Reshaping a nanobody against ribosome-binding factor A

A leucine on a strand of ribosome-binding factor A, from Burkholderiales, offers a greasy foothold in the middle of the site considered here. To one side lies a second leucine, and to the other are a loop with accessible backbone groups and a partly polar helix.

The target sequence is: MAKKPATDRTVRISEQIKKDVSILIQREMRDPRIGLVTIQEVQLTPDYAHAKLFFTVLGADAPTTEKVLNESAGFLRNHLFKMLRIHTVPSLHFVFDSSLEKAIELSSLIDQANSTPPVQD

The starting binder, a nanobody of 125 residues, is: QVQLQESGGGLVQAGGSLRLSCAASGRTITPLRAGWFRQAPGKEREFVATIIMSSGTTYYTDSVKGRFTISRDNAKNTVYLQMNSLKPDDTAVYYCAAFIEVTDSSGYTSVDLYWGQGTQVTVSS

A model of the two together, with the target as the first chain:
């Protein structure tokens, strides 16, 4: 079944979360165990209570980066609250996106690593 | 619009030193986090070092600890890699990468990953 488009409001909020969390990670996270983290996609529940953030990472171990990001989720959520103008800020859950990593062949990152979207099941 | 330009590569004898520079250019940009990667012929690109531009917090791959130092100059939007005690195994093309916040004329910001074109470092025995 082809993926149906999300509602316009859900898409706008997901894109805003993606942007704001990306900025917050690069500006505020001081843990040296994370590498260069890229947020690839944000999936938001219909009630806006939970956000799943898919990421890739360069220069660090993916399981370790995932652990550190999730341990920092509350810290990031508190900063995000100040940046968003919605009734409630979703909880954040970070998931390593191994499918994008495999598609881009990590060793060839300068070669347009984000060119292949996941195959729809 | 946004460009990263590496410089400072070259040929050096084993045990020597080089200092690489990476300058970010563009209007209304703020580099947030930067790093150096390297790629030897026939090998995968590997991580060397990163720095958080605001705090100066650094991280290094094990093979360069104690020999390489990453630093930054926020006024010049520039990141440096001081490479001491160079070994032939350090021979590679060195790439700068940075997450850069760009603010457009409407005040919207975005953060994207930018790469330089690379600078060759060759360490002869």
């Amino acid at each position: 079944m082809a993926k149906k488009p999300a509602t316009d409001r859900t898409v706008r909020i997901s894109e805003q979360i993606k942007k704001d969390v990306s900025i917050l990670i690069q500006r505020e996270m001081r843990d040296p165990r994370i590498g260069l983290v890229t947020i690839q996609e944000v999936q938001l529940t219909p009630d806006y209570a939970h956000a799943k953030l898919f990421f890739t990472v360069l220069g660090a171990d993916a399981p370790t980066t995932e652990k550190v990001l999730n341990e920092s989720a509350g810290f990031l959520r508190n900063h995000l609250f100040k940046m968003l103008r919605i009734h409630t800020v979703p909880s954040l859950h970070f998931v390593f996106d191994s499918s994008l990593e495999k598609a881009i062949e990590l060793s060839s990152l300068i070669d347009q690593a984000n060119s292949t979207p996941p195959v729809q099941d | 619009q946004v460009q990263l330009q590496e410089s400072g590569g070259g040929l050096v004898q084993a045990g020597g030193s080089l200092r690489l520079s990476c300058a970010a250019s563009g209007r209304t940009i703020t580099p947030l986090r930067a790093g150096w990667f390297r790629q030897a012929p026939g090998k995968e690109r590997e991580f060397v070092a990163t720095i958080i531009m605001s705090s100066g917090t650094t991280y290094y791959t094990d093979s360069v600890k104690g020999r390489f130092t990453i630093s930054r100059d926020n006024a010049k939007n520039t990141v440096y890699l001081q490479m001491n005690s160079l070994k032939p195994d350090d021979t590679a093309v060195y790439y700068c990468a940075a997450f850069i916040e760009v603010t457009d004329s409407s005040g919207y910001t975005s953060v994207d990953l930018y790469w330089g074109q690379g600078t060759q470092v060759t360490v002869s025995s």

None of these binders has been made or tested, so every structure and binding effect is a prediction. Residues are numbered sequentially along each chain, not by an antibody scheme.

At the start, binder Arg33, Phe37 and Phe99 surround that central leucine, target Leu36, while binder Phe37 and Trp115 cover target Leu58. Each variant is built from the best design so far, called the reference, and compared with it.

For the F99N and I100V variant, the interface is predicted to bind better. Both swaps lie in CDR3, the third binding loop. Binder Phe99 rests against target Gln26, Leu36 and Val37; Asn99 keeps the first two contacts and hydrogen-bonds to the Val37 backbone. Binder Leu113 also gains contact with target Leu58. Position 100 has no lasting contact either way, so an amide pairing with the strand is the likelier explanation, though neither swap is tried alone. This variant becomes the reference.

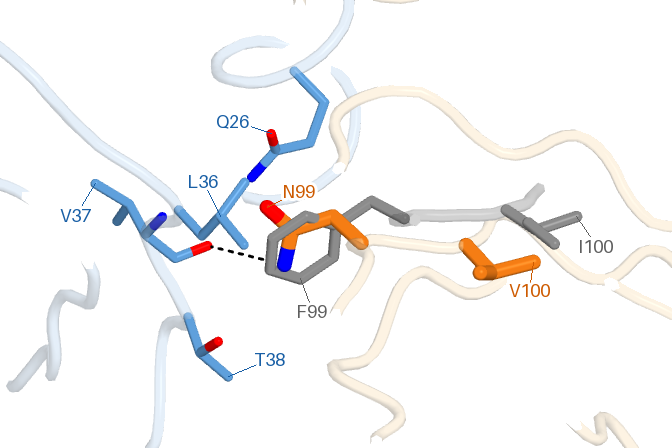
F99N and I100V near target Gln26, Leu36 and Val37, with old side chains gray, new ones orange and target residues blue. In every panel, a dashed line is a polar contact in that particular model; the discussion ignores those that don't recur across predictions.

Together, A97L and Y114L weaken predicted binding. In CDR3, Leu97 presses on target Leu36, which alanine only grazes, while Leu114 loses the tyrosine's contact with target Gln120. The binder shifts, suggesting that the added bulk may displace it rather than fill a gap. Neither swap is kept.

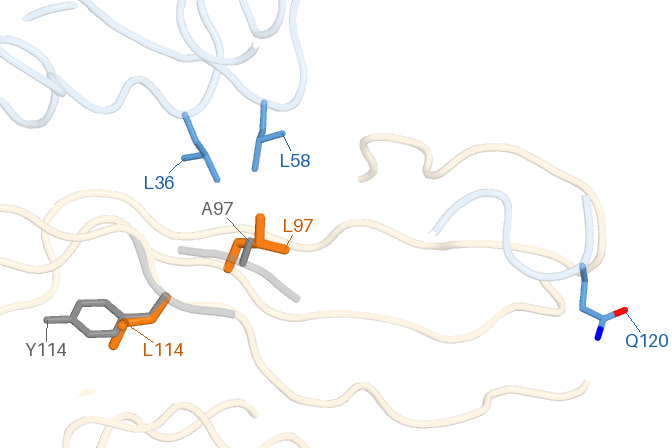
A97L and Y114L with target Leu36, Leu58 and Gln120.

At a glance, R33M with Y114P seems to hurt modelled binding badly. Binder Arg33, in CDR1, hydrogen-bonds to target Gln26 and the backbone of Ile25 and Met29. Methionine lies against target Gln26, Pro32, Gly35 and Leu36, but its side chain cannot donate those bonds. Binder Pro114 also gives up target Gln120. Either loss could matter, and the reference stands.

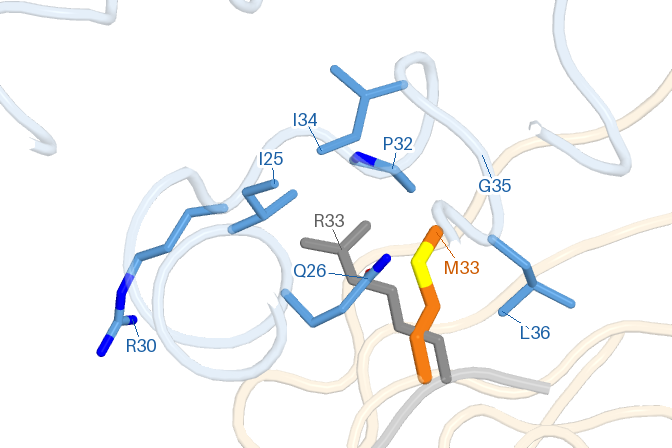
R33M among target Ile25, Gln26, Pro32, Gly35 and Leu36.

Judged against the reference, T109N with L113E confers greatly diminished predicted binding. In CDR3, residue 109 only brushes target Lys19 and Ile23 in either form. Glu113 stays against target Leu58 and adds a hydrogen bond to target Thr38. Stripping water from a charge beside a leucine plausibly costs more than that bond repays, and the pair is dropped.

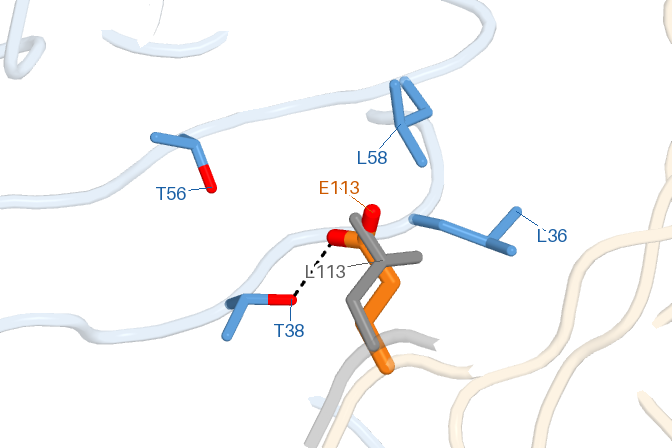
L113E beside target Leu36, Thr38 and Leu58.

When binding is computed for the A34W and G35M variant, the result is a large loss relative to the reference. Binder Ala34 and Gly35 are tiny CDR1 residues that just reach target Leu36. The variant cannot be placed reliably on the target, so its contacts are unknown. Large side chains here may crowd the interface or disturb the nanobody's own fold, and the small ones stay.

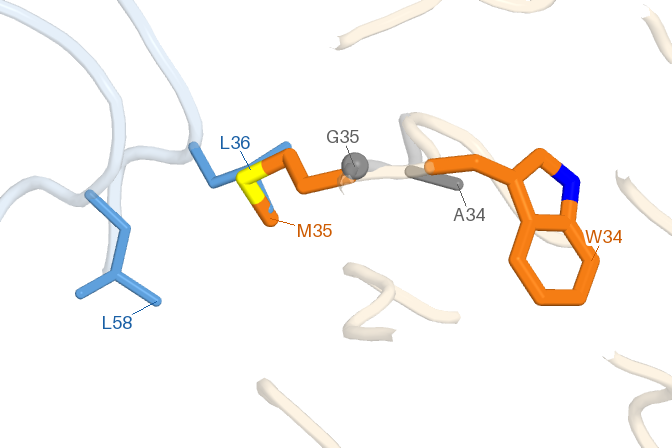
A34W and G35M laid onto the reference pose, near target Leu36 and Leu58.

In this model, R33Y with T109S appears to leave the binder far worse at binding the target. Tyr33 contacts target Gln26, Ile34, Gly35 and Leu36 and keeps a bond to the Met29 backbone, but lacks arginine's bonds to Ile25 and Gln26. Binder residue 109 remains peripheral. A single hydroxyl seems a poor substitute for arginine's several donors, and the reference is unchanged.

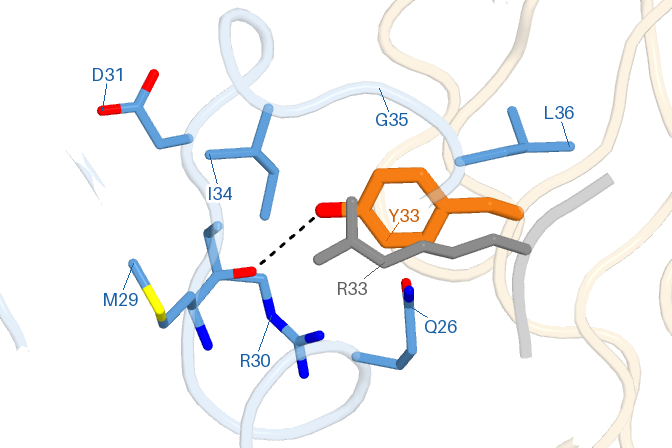
R33Y with target Gln26, Met29, Ile34, Gly35 and Leu36.

For the I52Y and Y59F variant, the modelled interface binds better. In CDR2, Ile52 touches only target Arg30, whereas Tyr52 also reaches Gln26 and Met29 and hydrogen-bonds to the backbone of Met29 and Asp31. Binder Phe59 settles against target Pro32, which the tyrosine only skims. Meanwhile, binder Arg33 trades its earlier hydrogen bonds for ones to the backbone of target Ile34 and Gly35. Fuller coverage of this stretch may explain the gain, and both swaps enter the reference.

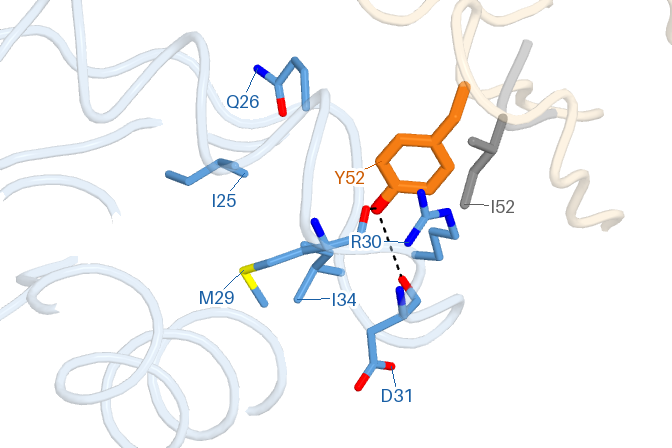
I52Y with target Gln26, Met29, Arg30 and Asp31.

A34R with D112H sharply weakens predicted binding. In the reference, binder Ala34 sits at the edge of target Leu36, and Asp112 in CDR3 has no stable partner. No dependable complex emerges for the variant. A long, charged residue at position 34 may again be too large, although His112 could contribute. Both are discarded.

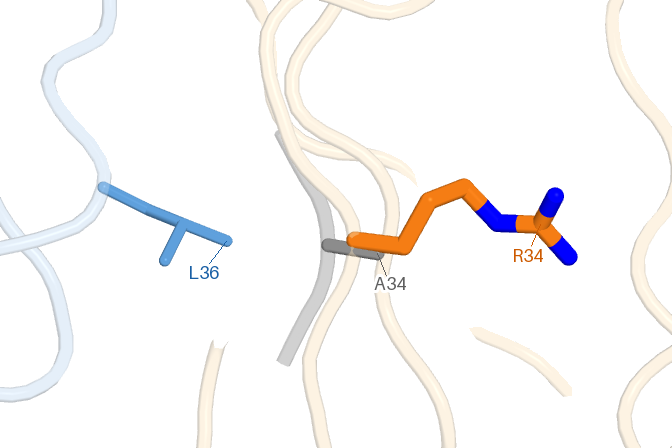
A34R laid onto the reference pose, beside target Leu36.

A quick look at R33M with V111T suggests serious harm to computed binding. The swaps remove the arginine that bonds to the backbone of target Ile34 and Gly35, and put a hydroxyl where CDR3's Val111 meets target Ser22 and Ile23. The variant's placement is uncertain, so lost hydrogen bonds and poorer nonpolar contact are only inferences. The reference holds.

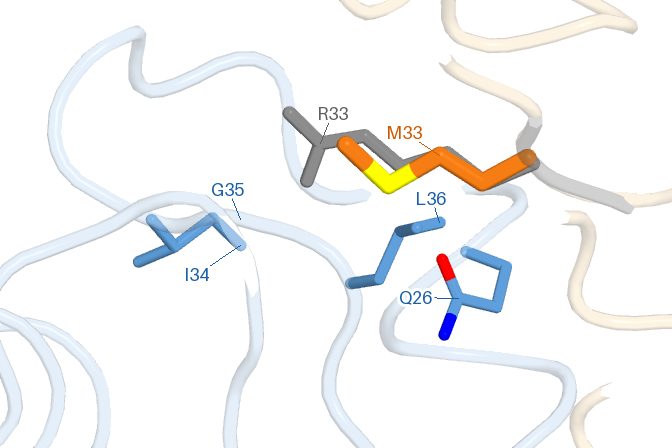
R33M with target Gln26, Ile34, Gly35 and Leu36.

Compared with the reference, E101I with V111W confers much poorer predicted binding. Both original CDR3 residues lean on target Ile23 in the helix, and Val111 also meets target Ser22. The model finds no convincing arrangement for the variant. Tryptophan may be too bulky for a spot that suits valine, but the loss of glutamate cannot be separated from that. Neither swap is retained.

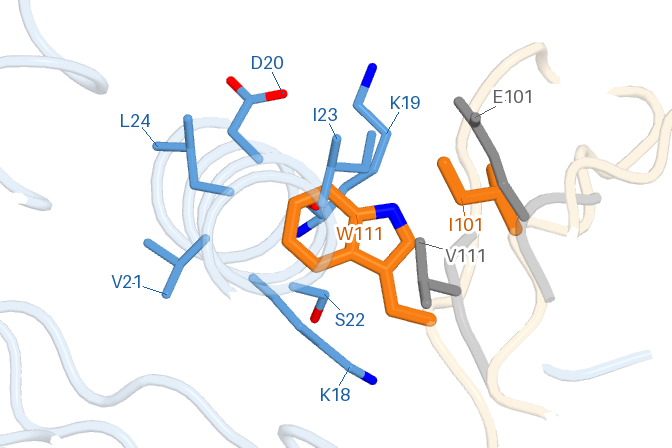
V111W and E101I laid onto the reference pose, along target Lys18 to Leu24.

Binding computed for the G35E and F59Y variant shows a heavy loss relative to the reference. Binder residue 59 contacts target Pro32 with either ring. Binder Glu35 now pushes against target Leu36, the pose moves, binder Thr50 leaves Leu36, and binder Asn99 loses a hydrogen bond to target Thr38. Since earlier references carry Tyr59, the acid beside a leucine is the stronger suspect. The variant is set aside.

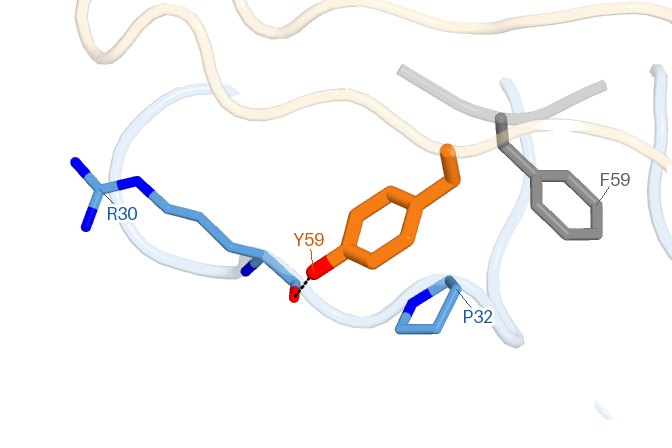
F59Y near target Arg30 and Pro32.

In this model, Y52H, E101F and D104Y appear to leave the binder worse at binding. His52 bonds to the backbone of target Gln26 but lacks tyrosine's contacts with Met29, Arg30 and Asp31. Binder Phe101 touches target Ile23 as glutamate does, and residue 104 stays out of steady contact. Binder Arg33 changes partners, and binder Leu32 and Asn99 lose target Ile23 and Thr38, respectively. Reduced loop coverage may contribute, and none of the swaps is kept.

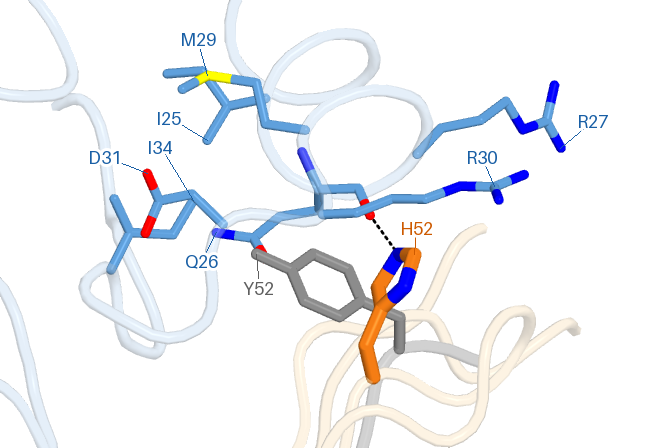
Y52H with target Gln26, Met29, Arg30 and Asp31.

On a quick pass, T50A, S54D and Y108W seem to hurt predicted binding severely. In CDR2, Thr50 lies against target Leu36 and Ser54 has no regular contact, while Tyr108 in CDR3 only grazes target Glu15. Trimming residue 50 might uncover the leucine, but with no trustworthy pose the contacts cannot settle the cause. The reference remains.

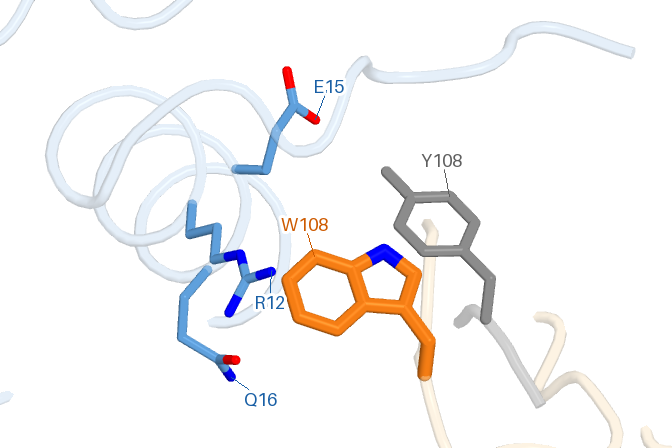
Y108W laid onto the reference pose, near target Arg12, Glu15 and Gln16.

Against the reference, Y52F with A97G confers strongly diminished modelled binding. Phenylalanine lacks the hydroxyl that presumably links binder Tyr52 to the backbone of target Met29 and Asp31. Glycine removes a methyl group near target Leu36 and Leu58 and may loosen the base of CDR3. The variant has no well-defined placement to distinguish these explanations, and it is dropped.

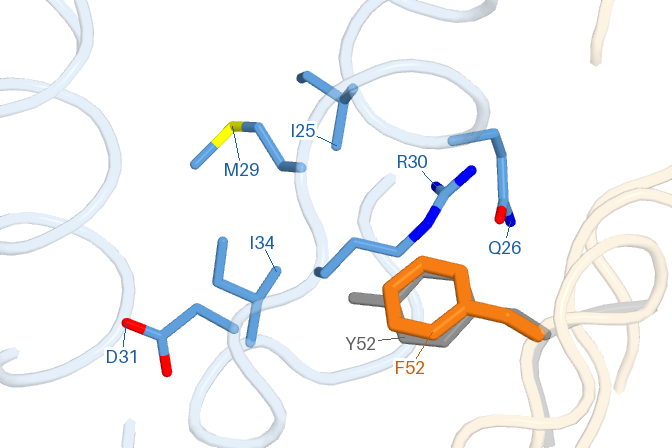
Y52F with target Gln26, Met29, Arg30 and Asp31.

When binding is computed for the L32R, Y52I and F59Y variant, the result is a gain over the reference. In CDR1, Leu32 touches target Ile23 and Gln26; Arg32 keeps Gln26 but sits near the like charge of target Arg27. Binder Ile52 retains only target Arg30, and binder Tyr59 leaves target Pro32. The pose shifts, and binder Arg33 regains the target Met29 backbone while Asn99 regains target Leu36. The edited residues' own contacts do not explain the gain, which may come from the new seating. All three swaps are kept.

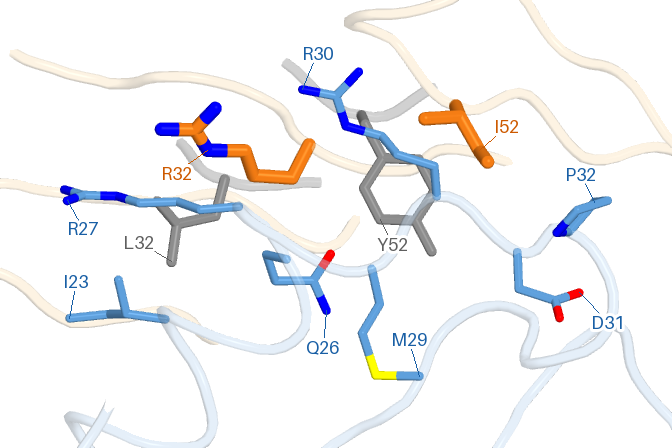
Y52I and L32R with target Ile23, Gln26, Arg27 and Arg30.

This last variant is the best overall and is predicted to bind far better than the start. With positions 52 and 59 restored, its net swaps are L32R, F99N and I100V. Only L32R separates it from the first variant, so the successive comparisons favor arginine at position 32 in that background.

The final sequence is: QVQLQESGGGLVQAGGSLRLSCAASGRTITPRRAGWFRQAPGKEREFVATIIMSSGTTYYTDSVKGRFTISRDNAKNTVYLQMNSLKPDDTAVYYCAANVEVTDSSGYTSVDLYWGQGTQVTVSS

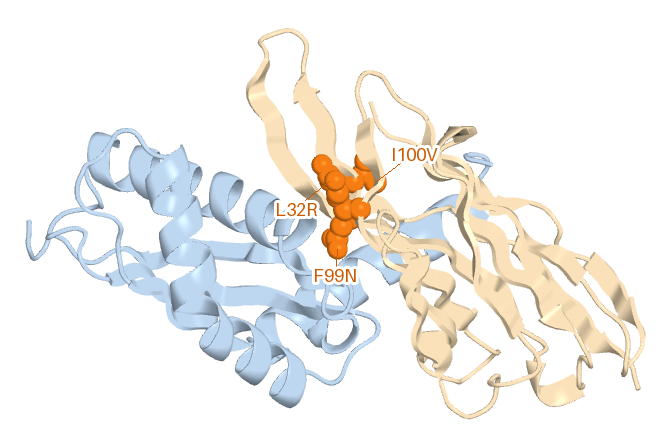
The final complex, with the target pale blue, the binder pale orange and the side chains changed by L32R, F99N and I100V as orange spheres.

The predictions favor a binder that covers the target's two leucines and offers hydrogen bonds to the nearby backbone. Binder Thr50, Arg33 and Asn99 enclose target Leu36, while hydrophobic Phe37, Leu113 and Trp115 cover target Leu58. Position 33 favors arginine, which finally bonds to the backbone of target Met29 and Asp31; every variant replacing it fares far worse, though always with a second swap. Position 99 suits a small amide that reaches target Gln26 and the Val37 backbone. Along the helix, the favored binder has Arg32 against target Gln26, a compact nonpolar Val111 against Ser22 and Ile23, and Glu101 in a salt bridge with Arg27. Binder position 52 can meet target Arg30 with isoleucine or tyrosine, depending on the accompanying residues.

With the caution that these swaps come in combinations, the predictions argue against enlarging binder Ala34 or Gly35, changing Ala97 or Val111, and placing acids against the target's leucines, even when doing so adds a contact.